# Side-chain swaps in a nanobody designed against nuclear receptor NHR-99

The target is nuclear receptor NHR-99, from unclassified Massilia.

Target sequence: MERNIAESLMQNAQELNSTLNKICQTIEKIEGEELKREMRSGVAMVMSEAYFRLMHPIIAAHPDLDPDIDQSSGKD

Starting nanobody (both chains are numbered sequentially, without an antibody scheme): QVQLQESGGGLVQAGGSLRLSCAASGTIDRIAGMGWYRQAPGKEREFVATILSDGGTGYADSVKGRFTISRDNAKNTVYLQMNSLKPEDTAVYYCAVLRRSRRNSNYLRGYWGQGTQVTVSS

This is the structural model for those sequences.
């Protein structure tokens, strides 16, 4: 995977997660408990799959794009 | 660093039950969710179940109604109760943890366990 593509995909994945967080907040406003649980189930599945199918391959190819890679060693 | 310790796998007859456990340790702040994936020989790894920090749960269609995910927040441990097991549930089950990045809480970082074998005989 070329680095410029990986950088764009990581930016897009960050935007996706921001939107999913907003969706989680909106789901909490649902009054029906069964529907709320169903919608929480949907968001939970999407968040998990987004990481393991999208972000994980990028980090595997370009470990320095991991936002937690900076362990203070080699830091600017 | 998150360390994951799975247990509870084994051999069981079809129709039987198993309960998997996964304890998370190390830097366990900012955990967004915990869950399970599985991989059968010669197949791709597939999603099984997840539980978010707010209690929301998600399941693959193939396990809905048979598997239940739960979490003990005090022990940072996630459980997968597997009922009505079928031979097609035979796989290595991997614990998975999603942790929010310290620099940007919209960024998720995933961690895998070593896996535990589940074998369902007919």
């Amino acid at each position: 995977m070329e680095r410029n593509i990986a950088e764009s995909l990581m930016q897009n994945a960050q935007e996706l997660n921001s939107t999913l967080n907003k969706i989680c907040q909106t789901i909490e406003k649902i009054e029906g408990e069964e529907l709320k649980r169903e919608m929480r189930s949907g968001v939970a599945m999407v968040m998990s799959e987004a990481y393991f199918r999208l972000m994980h391959p990028i980090i595997a190819a370009h470990p320095d794009l991991d936002p937690d890679i900076d362990q203070s060693s080699g830091k600017d | 660093q998150v360390q994951l310790q799975e247990s509870g796998g084994g051999l069981v007859q079809a129709g039987g039950s198993l309960r998997l456990s996964c304890a998370a340790s190390g830097t366990i702040d900012r955990i967004a969710g915990m869950g399970w994936y599985r991989q059968a020989p010669g197949k791709e790894r597939e999603f099984v179940a997840t539980i978010l920090s707010d209690g929301g749960t998600g399941y693959a269609d193939s396990v809905k109604g048979r598997f239940t995910i739960s979490r003990d927040n005090a022990k940072n441990t996630v459980y997968l109760q597997m009922n009505s097991l079928k031979p097609e549930d035979t796989a290595v089950y991997y614990c998975a943890v999603l942790r929010r990045s310290r620099r940007n809480s919209n960024y998720l970082r995933g961690y895998w366990g070593q896996g535990t074998q589940v074998t369902v005989s007919s």

All structures and effects on binding described here are computed, and none has been tested by experiment.

Candidate 1. Per the model, G56F probably boosts affinity over the starting design. In the binder's CDR2, glycine only grazes target R40 and A44, whereas phenylalanine lies against target C24, E28, R40 and V43. The ring likely fills vacant space, covering nonpolar side chains and the aliphatic stems of charged ones. A close approach between like charges, binder D54 and target E28, also disappears. This design becomes the baseline, the best so far and the parent of subsequent candidates.

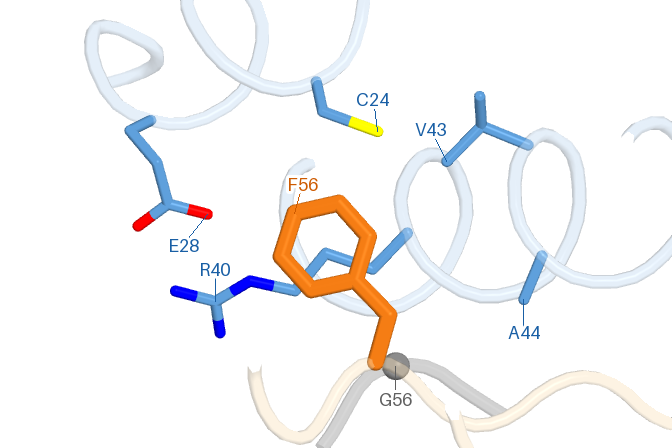
G56F near target C24, E28, R40, V43 and A44, with the old side chain gray, the new one orange and the target's residues blue. Throughout, dashed lines are the polar contacts of just the one model drawn; only those that persist from model to model count as bonds in the text.

Candidate 2. With R30N, predicted binding comes out about equal to the baseline. Neither arginine nor asparagine at this CDR1 position makes a lasting contact with the target, so the positive charge appears dispensable. The baseline keeps R30.

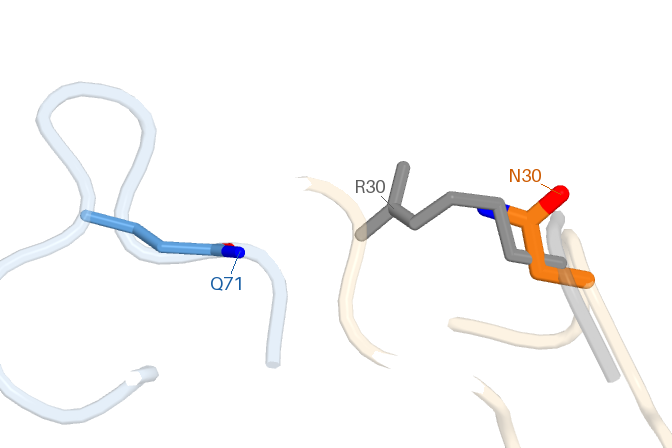
R30N with target Q71.

Candidate 3. The R99H swap is predicted to be neutral for affinity. In CDR3, arginine forms a salt bridge with target D68, while histidine finds no stable partner. Binder R109 meanwhile gains packing against target Y51. Either that compensates or the bridge contributes little, as is common for exposed ion pairs. R99 stays.

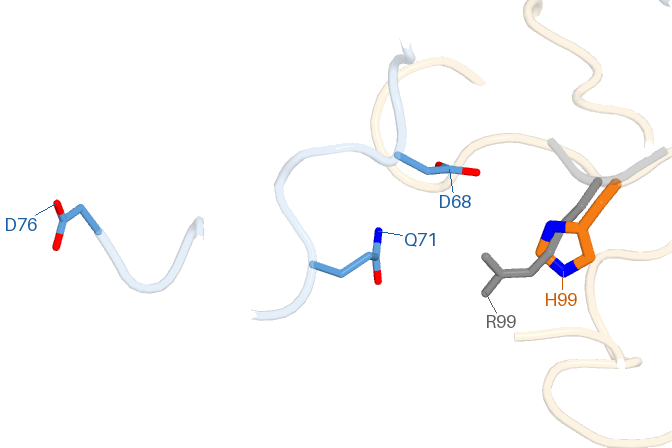
R99H with target D68, Q71 and D76.

Candidate 4. Per the model, V97P probably leaves affinity unchanged. Valine and proline at this CDR3 position both have only marginal contact with target F52, and binder R109 again settles against target Y51. The backbone seems to tolerate proline here without profiting from it, and the swap is not adopted.

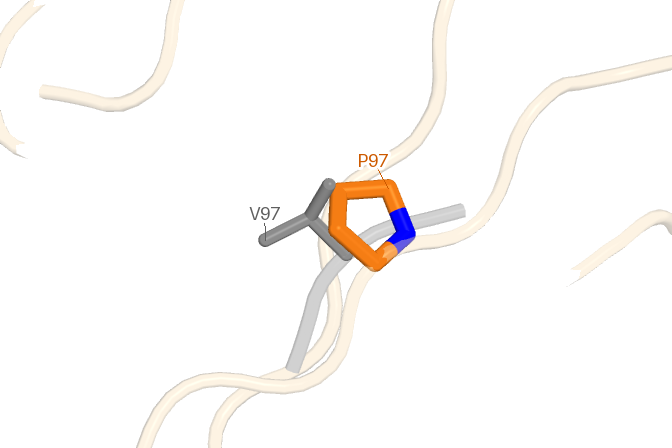
V97P, with no target residue near enough to be drawn.

Candidate 5. With R30K, computed binding is about level with the baseline. Lysine preserves the charge but, like arginine, has no persistent partner on the target. Together with R30N, this suggests that the position has little role in recognition. The baseline is unchanged.

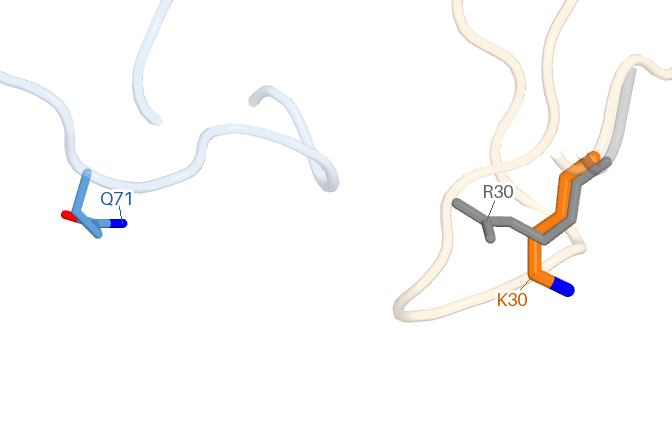
R30K with target Q71.

Candidate 6. The R109K swap enhances predicted affinity. Arginine at this CDR3 position pairs with target D66, while lysine forms salt bridges with both D66 and D68. Binder R102 and R103 also gain backbone hydrogen bonds to target D68, and R103 comes to rest on target P67. The compact ammonium group may fit between the two carboxylates better than the broad guanidinium, letting CDR3 seat more closely on this acidic loop. G56F/R109K becomes the baseline.

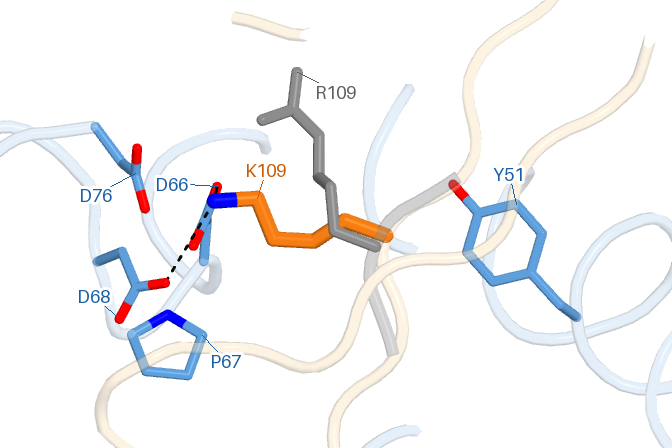
R109K with target Y51, D66, P67, D68 and D76.

Candidate 7. Per the model, R102H probably lowers affinity. This CDR3 residue keeps its backbone hydrogen bond to target D68, so the direct contacts do not explain the decline. One possibility is that the mostly uncharged histidine lacks arginine's longer-range attraction to the acidic loop. R102 is retained.

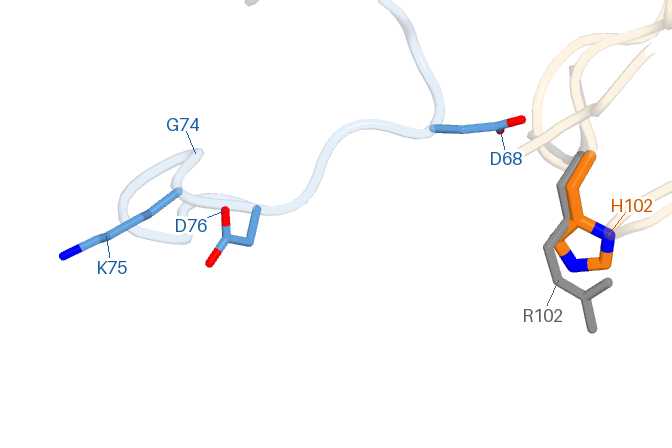
R102H with target D68, G74, K75 and D76.

Candidate 8. With N106F, predicted binding comes out much weaker than for the baseline. In CDR3, asparagine fits against target Q14 and S18 and makes a backbone hydrogen bond to target N17. Phenylalanine keeps that bond and contacts N17 and S18, but leaves Q14. Farther away, binder R103 loses its packing on target P67 and its backbone bond to target D68, and binder K109 loses its bridge to D68. A bulky ring on this polar helix face seems to unsettle the rest of the loop. The swap is dropped.

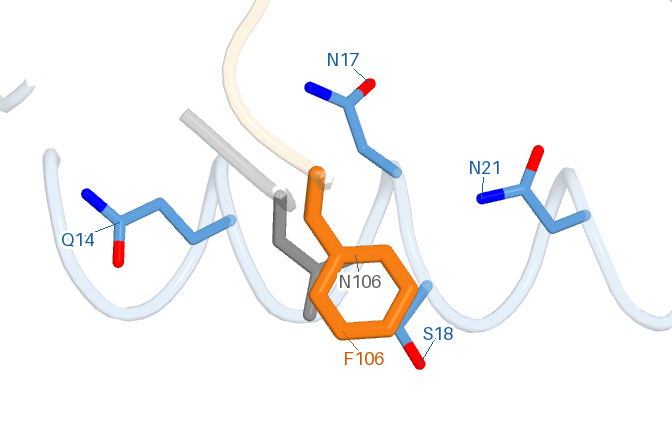
N106F with target Q14, N17, S18 and N21.

Candidate 9. The F56L swap reduces predicted affinity. In the baseline, the binder's ring spans target C24, I27, E28, R40 and V43, but leucine retains only R40. The bridge from binder K109 to target D68 is lost as well. Hydrophobicity alone appears insufficient, and the site probably needs the reach and flat face of the ring. F56 remains.

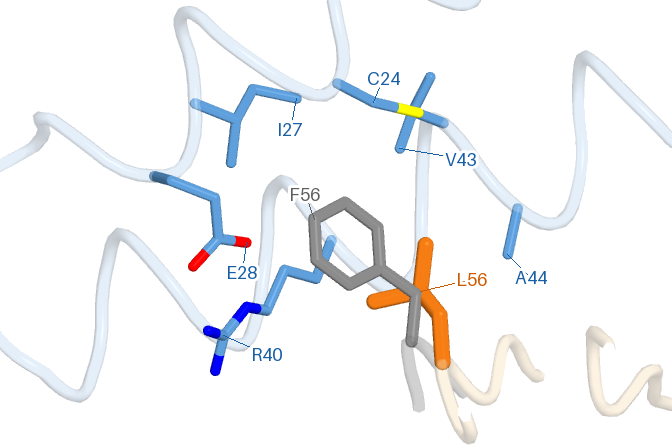
F56L with target C24, I27, E28, R40, V43 and A44.

Candidate 10. Per the model, R102S probably weakens binding. Serine loses the backbone hydrogen bond to target D68 and makes no other lasting contact. Binder S101 and R103 also lose their hydrogen bonds to D68, and R103 leaves target P67, although binder K109 gains packing on D68. Since histidine also falls short while keeping the backbone bond, arginine's charge or length may be what matters. The baseline stands.

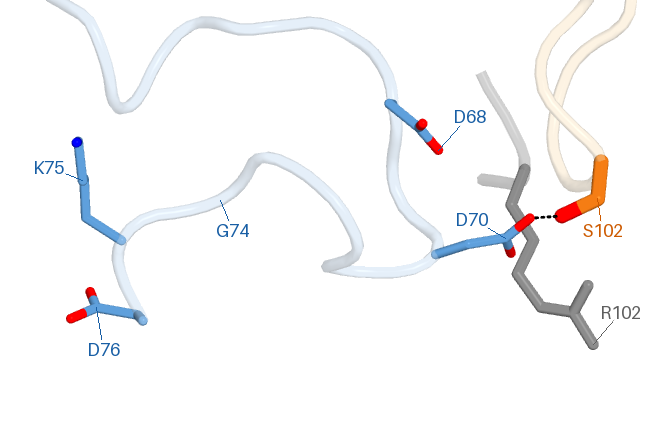
R102S with target D68, D70, G74, K75 and D76.

Candidate 11. With R100K, modeled binding is roughly the same as for the baseline. This CDR3 arginine hydrogen-bonds to target N21 in the starting design but only brushes it in the baseline, and lysine has no consistent contact. The swap preserves the charge and seems to give up little. It is not carried forward.

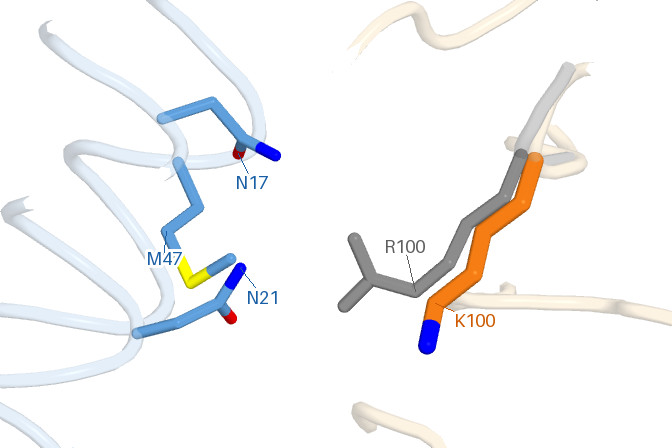
R100K with target N17, N21 and M47.

Candidate 12. The R99P swap sharply reduces predicted affinity. In the present baseline, binder R99 forms a salt bridge with target D76. With proline, the model cannot place the binder reliably, so any structural explanation is tentative. Histidine was tolerated on the earlier baseline without a salt bridge, which points toward proline's rigid backbone and missing amide hydrogen distorting CDR3. R99 is kept.

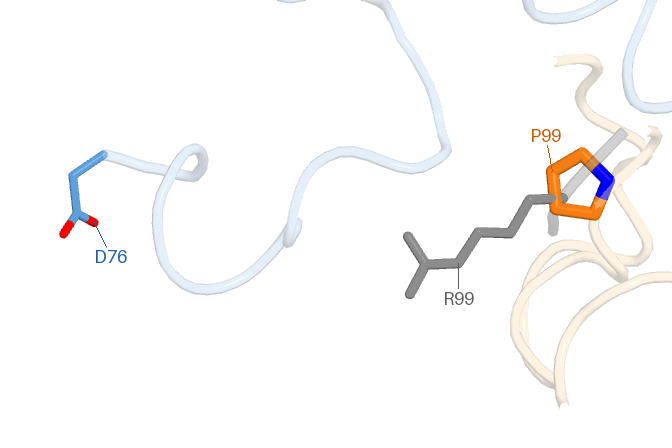
R99P with target D76.

Candidate 13. Per the model, F56V probably lowers affinity greatly. Valine keeps contact with target R40 but gives up C24, I27, E28 and V43. Binder R103 and K109 lose their backbone bond and salt bridge, respectively, to target D68. New links, a salt bridge from binder E44 to target R53 and a hydrogen bond from binder R103 to the backbone of target I69, do not compensate. As with leucine, the side chain seems too short to cover the patch, and the baseline keeps F56.

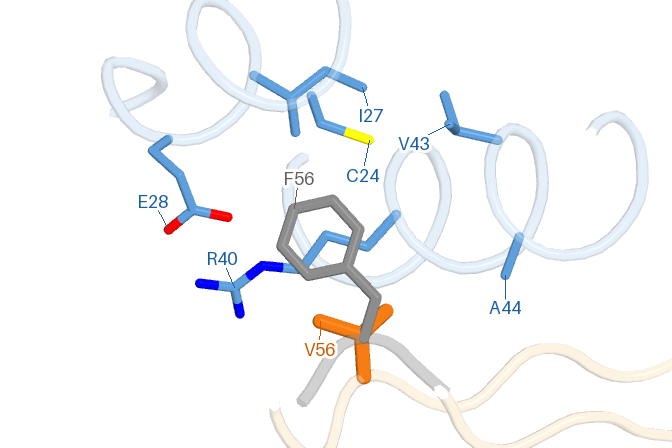
F56V with target C24, I27, E28, R40, V43 and A44.

Candidate 14. With N106T, predicted binding comes out weaker than for the baseline. Threonine keeps the backbone bond to target N17 and adds a hydrogen bond to target Q14, but loses asparagine's packing on Q14 and S18. Both replacements at this position thus loosen the packing on Q14, suggesting that shape matters as well as polarity. N106 stays.

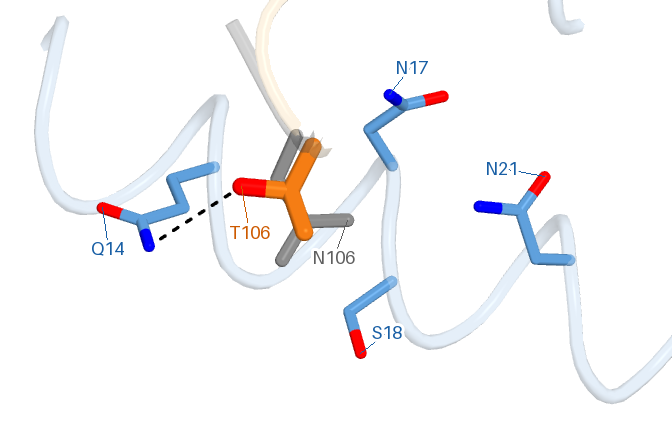
N106T with target Q14, N17, S18 and N21.

Candidate 15. The G58A swap greatly reduces predicted affinity. This CDR2 glycine makes glancing contact with target S41 and A44, and with alanine no trustworthy bound arrangement emerges. The added methyl may crowd the target helix, or the binder's backbone may need glycine's freedom, but neither explanation can be checked against contacts. G58 is retained.

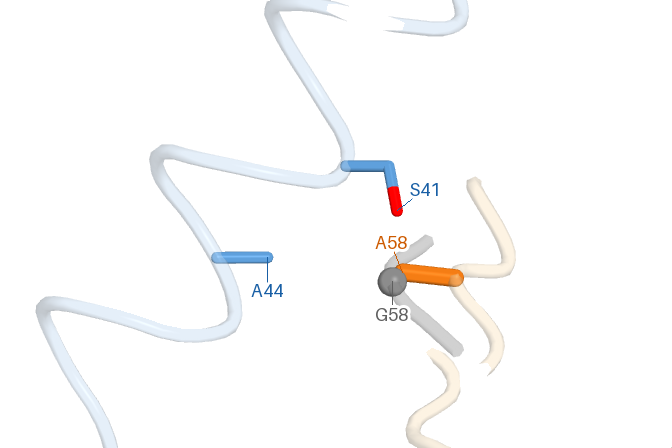
G58A with target S41 and A44.

Candidate 16. Per the model, D54N probably boosts affinity by a wide margin. Aspartate and asparagine at this CDR2 position both just skim target C24, so the contacts do not account for the gain. The swap removes a negative charge with little change in size, which may ease residual repulsion from target E28 or lower the cost of shedding water. It joins the baseline.

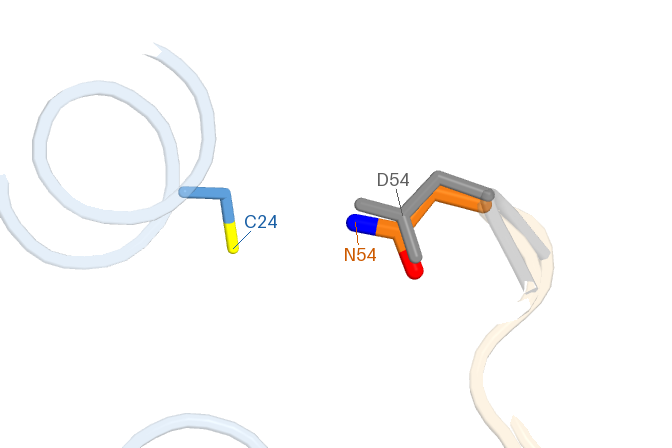
D54N with target C24.

The best design overall is D54N/G56F/R109K, predicted to bind much more strongly than the starting nanobody, with a confidently modeled interface.

Final sequence: QVQLQESGGGLVQAGGSLRLSCAASGTIDRIAGMGWYRQAPGKEREFVATILSNGFTGYADSVKGRFTISRDNAKNTVYLQMNSLKPEDTAVYYCAVLRRSRRNSNYLKGYWGQGTQVTVSS

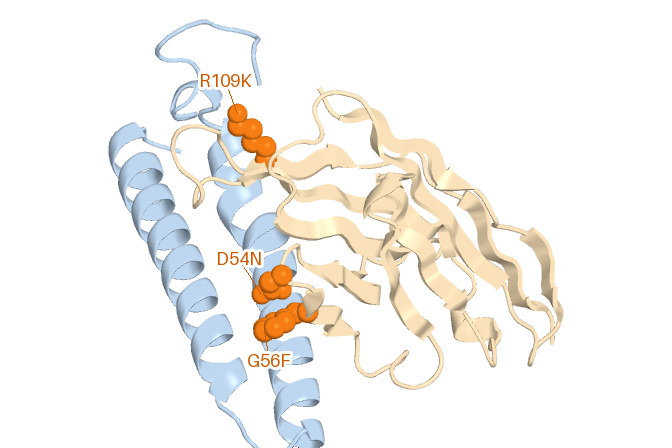
The final complex, with the target pale blue, the binder pale orange and the side chains that differ from the start shown as orange spheres.

The predictions favor a binder that covers the target's helices closely and meets its acidic loop with positive charge. In CDR2, they favor an aromatic ring at position 56 over target C24, E28, R40 and V43, neutral asparagine at 54, and glycine at 58. In CDR3, they favor lysine at 109 to pair with target D66 and D68, arginine at 102 beside the same loop, and asparagine at 106 against target Q14, N17 and S18.

Other parts of the modeled interface are never varied, so their preferences are untested. Binder Y37, F47, A96, L98 and W112 together cover target M45, S48, E49, Y51 and F52. Binder Y107 lies against target M10, I59 and L65 to P67, and binder R103 pairs with target D70.

The changes to avoid, by these predictions, are smaller aliphatic side chains at binder position 56, even a methyl at 58, proline at 99, histidine or serine at 102, and phenylalanine or threonine at 106. The swaps tried at 30, 97 and 100, and histidine at 99, make little predicted difference.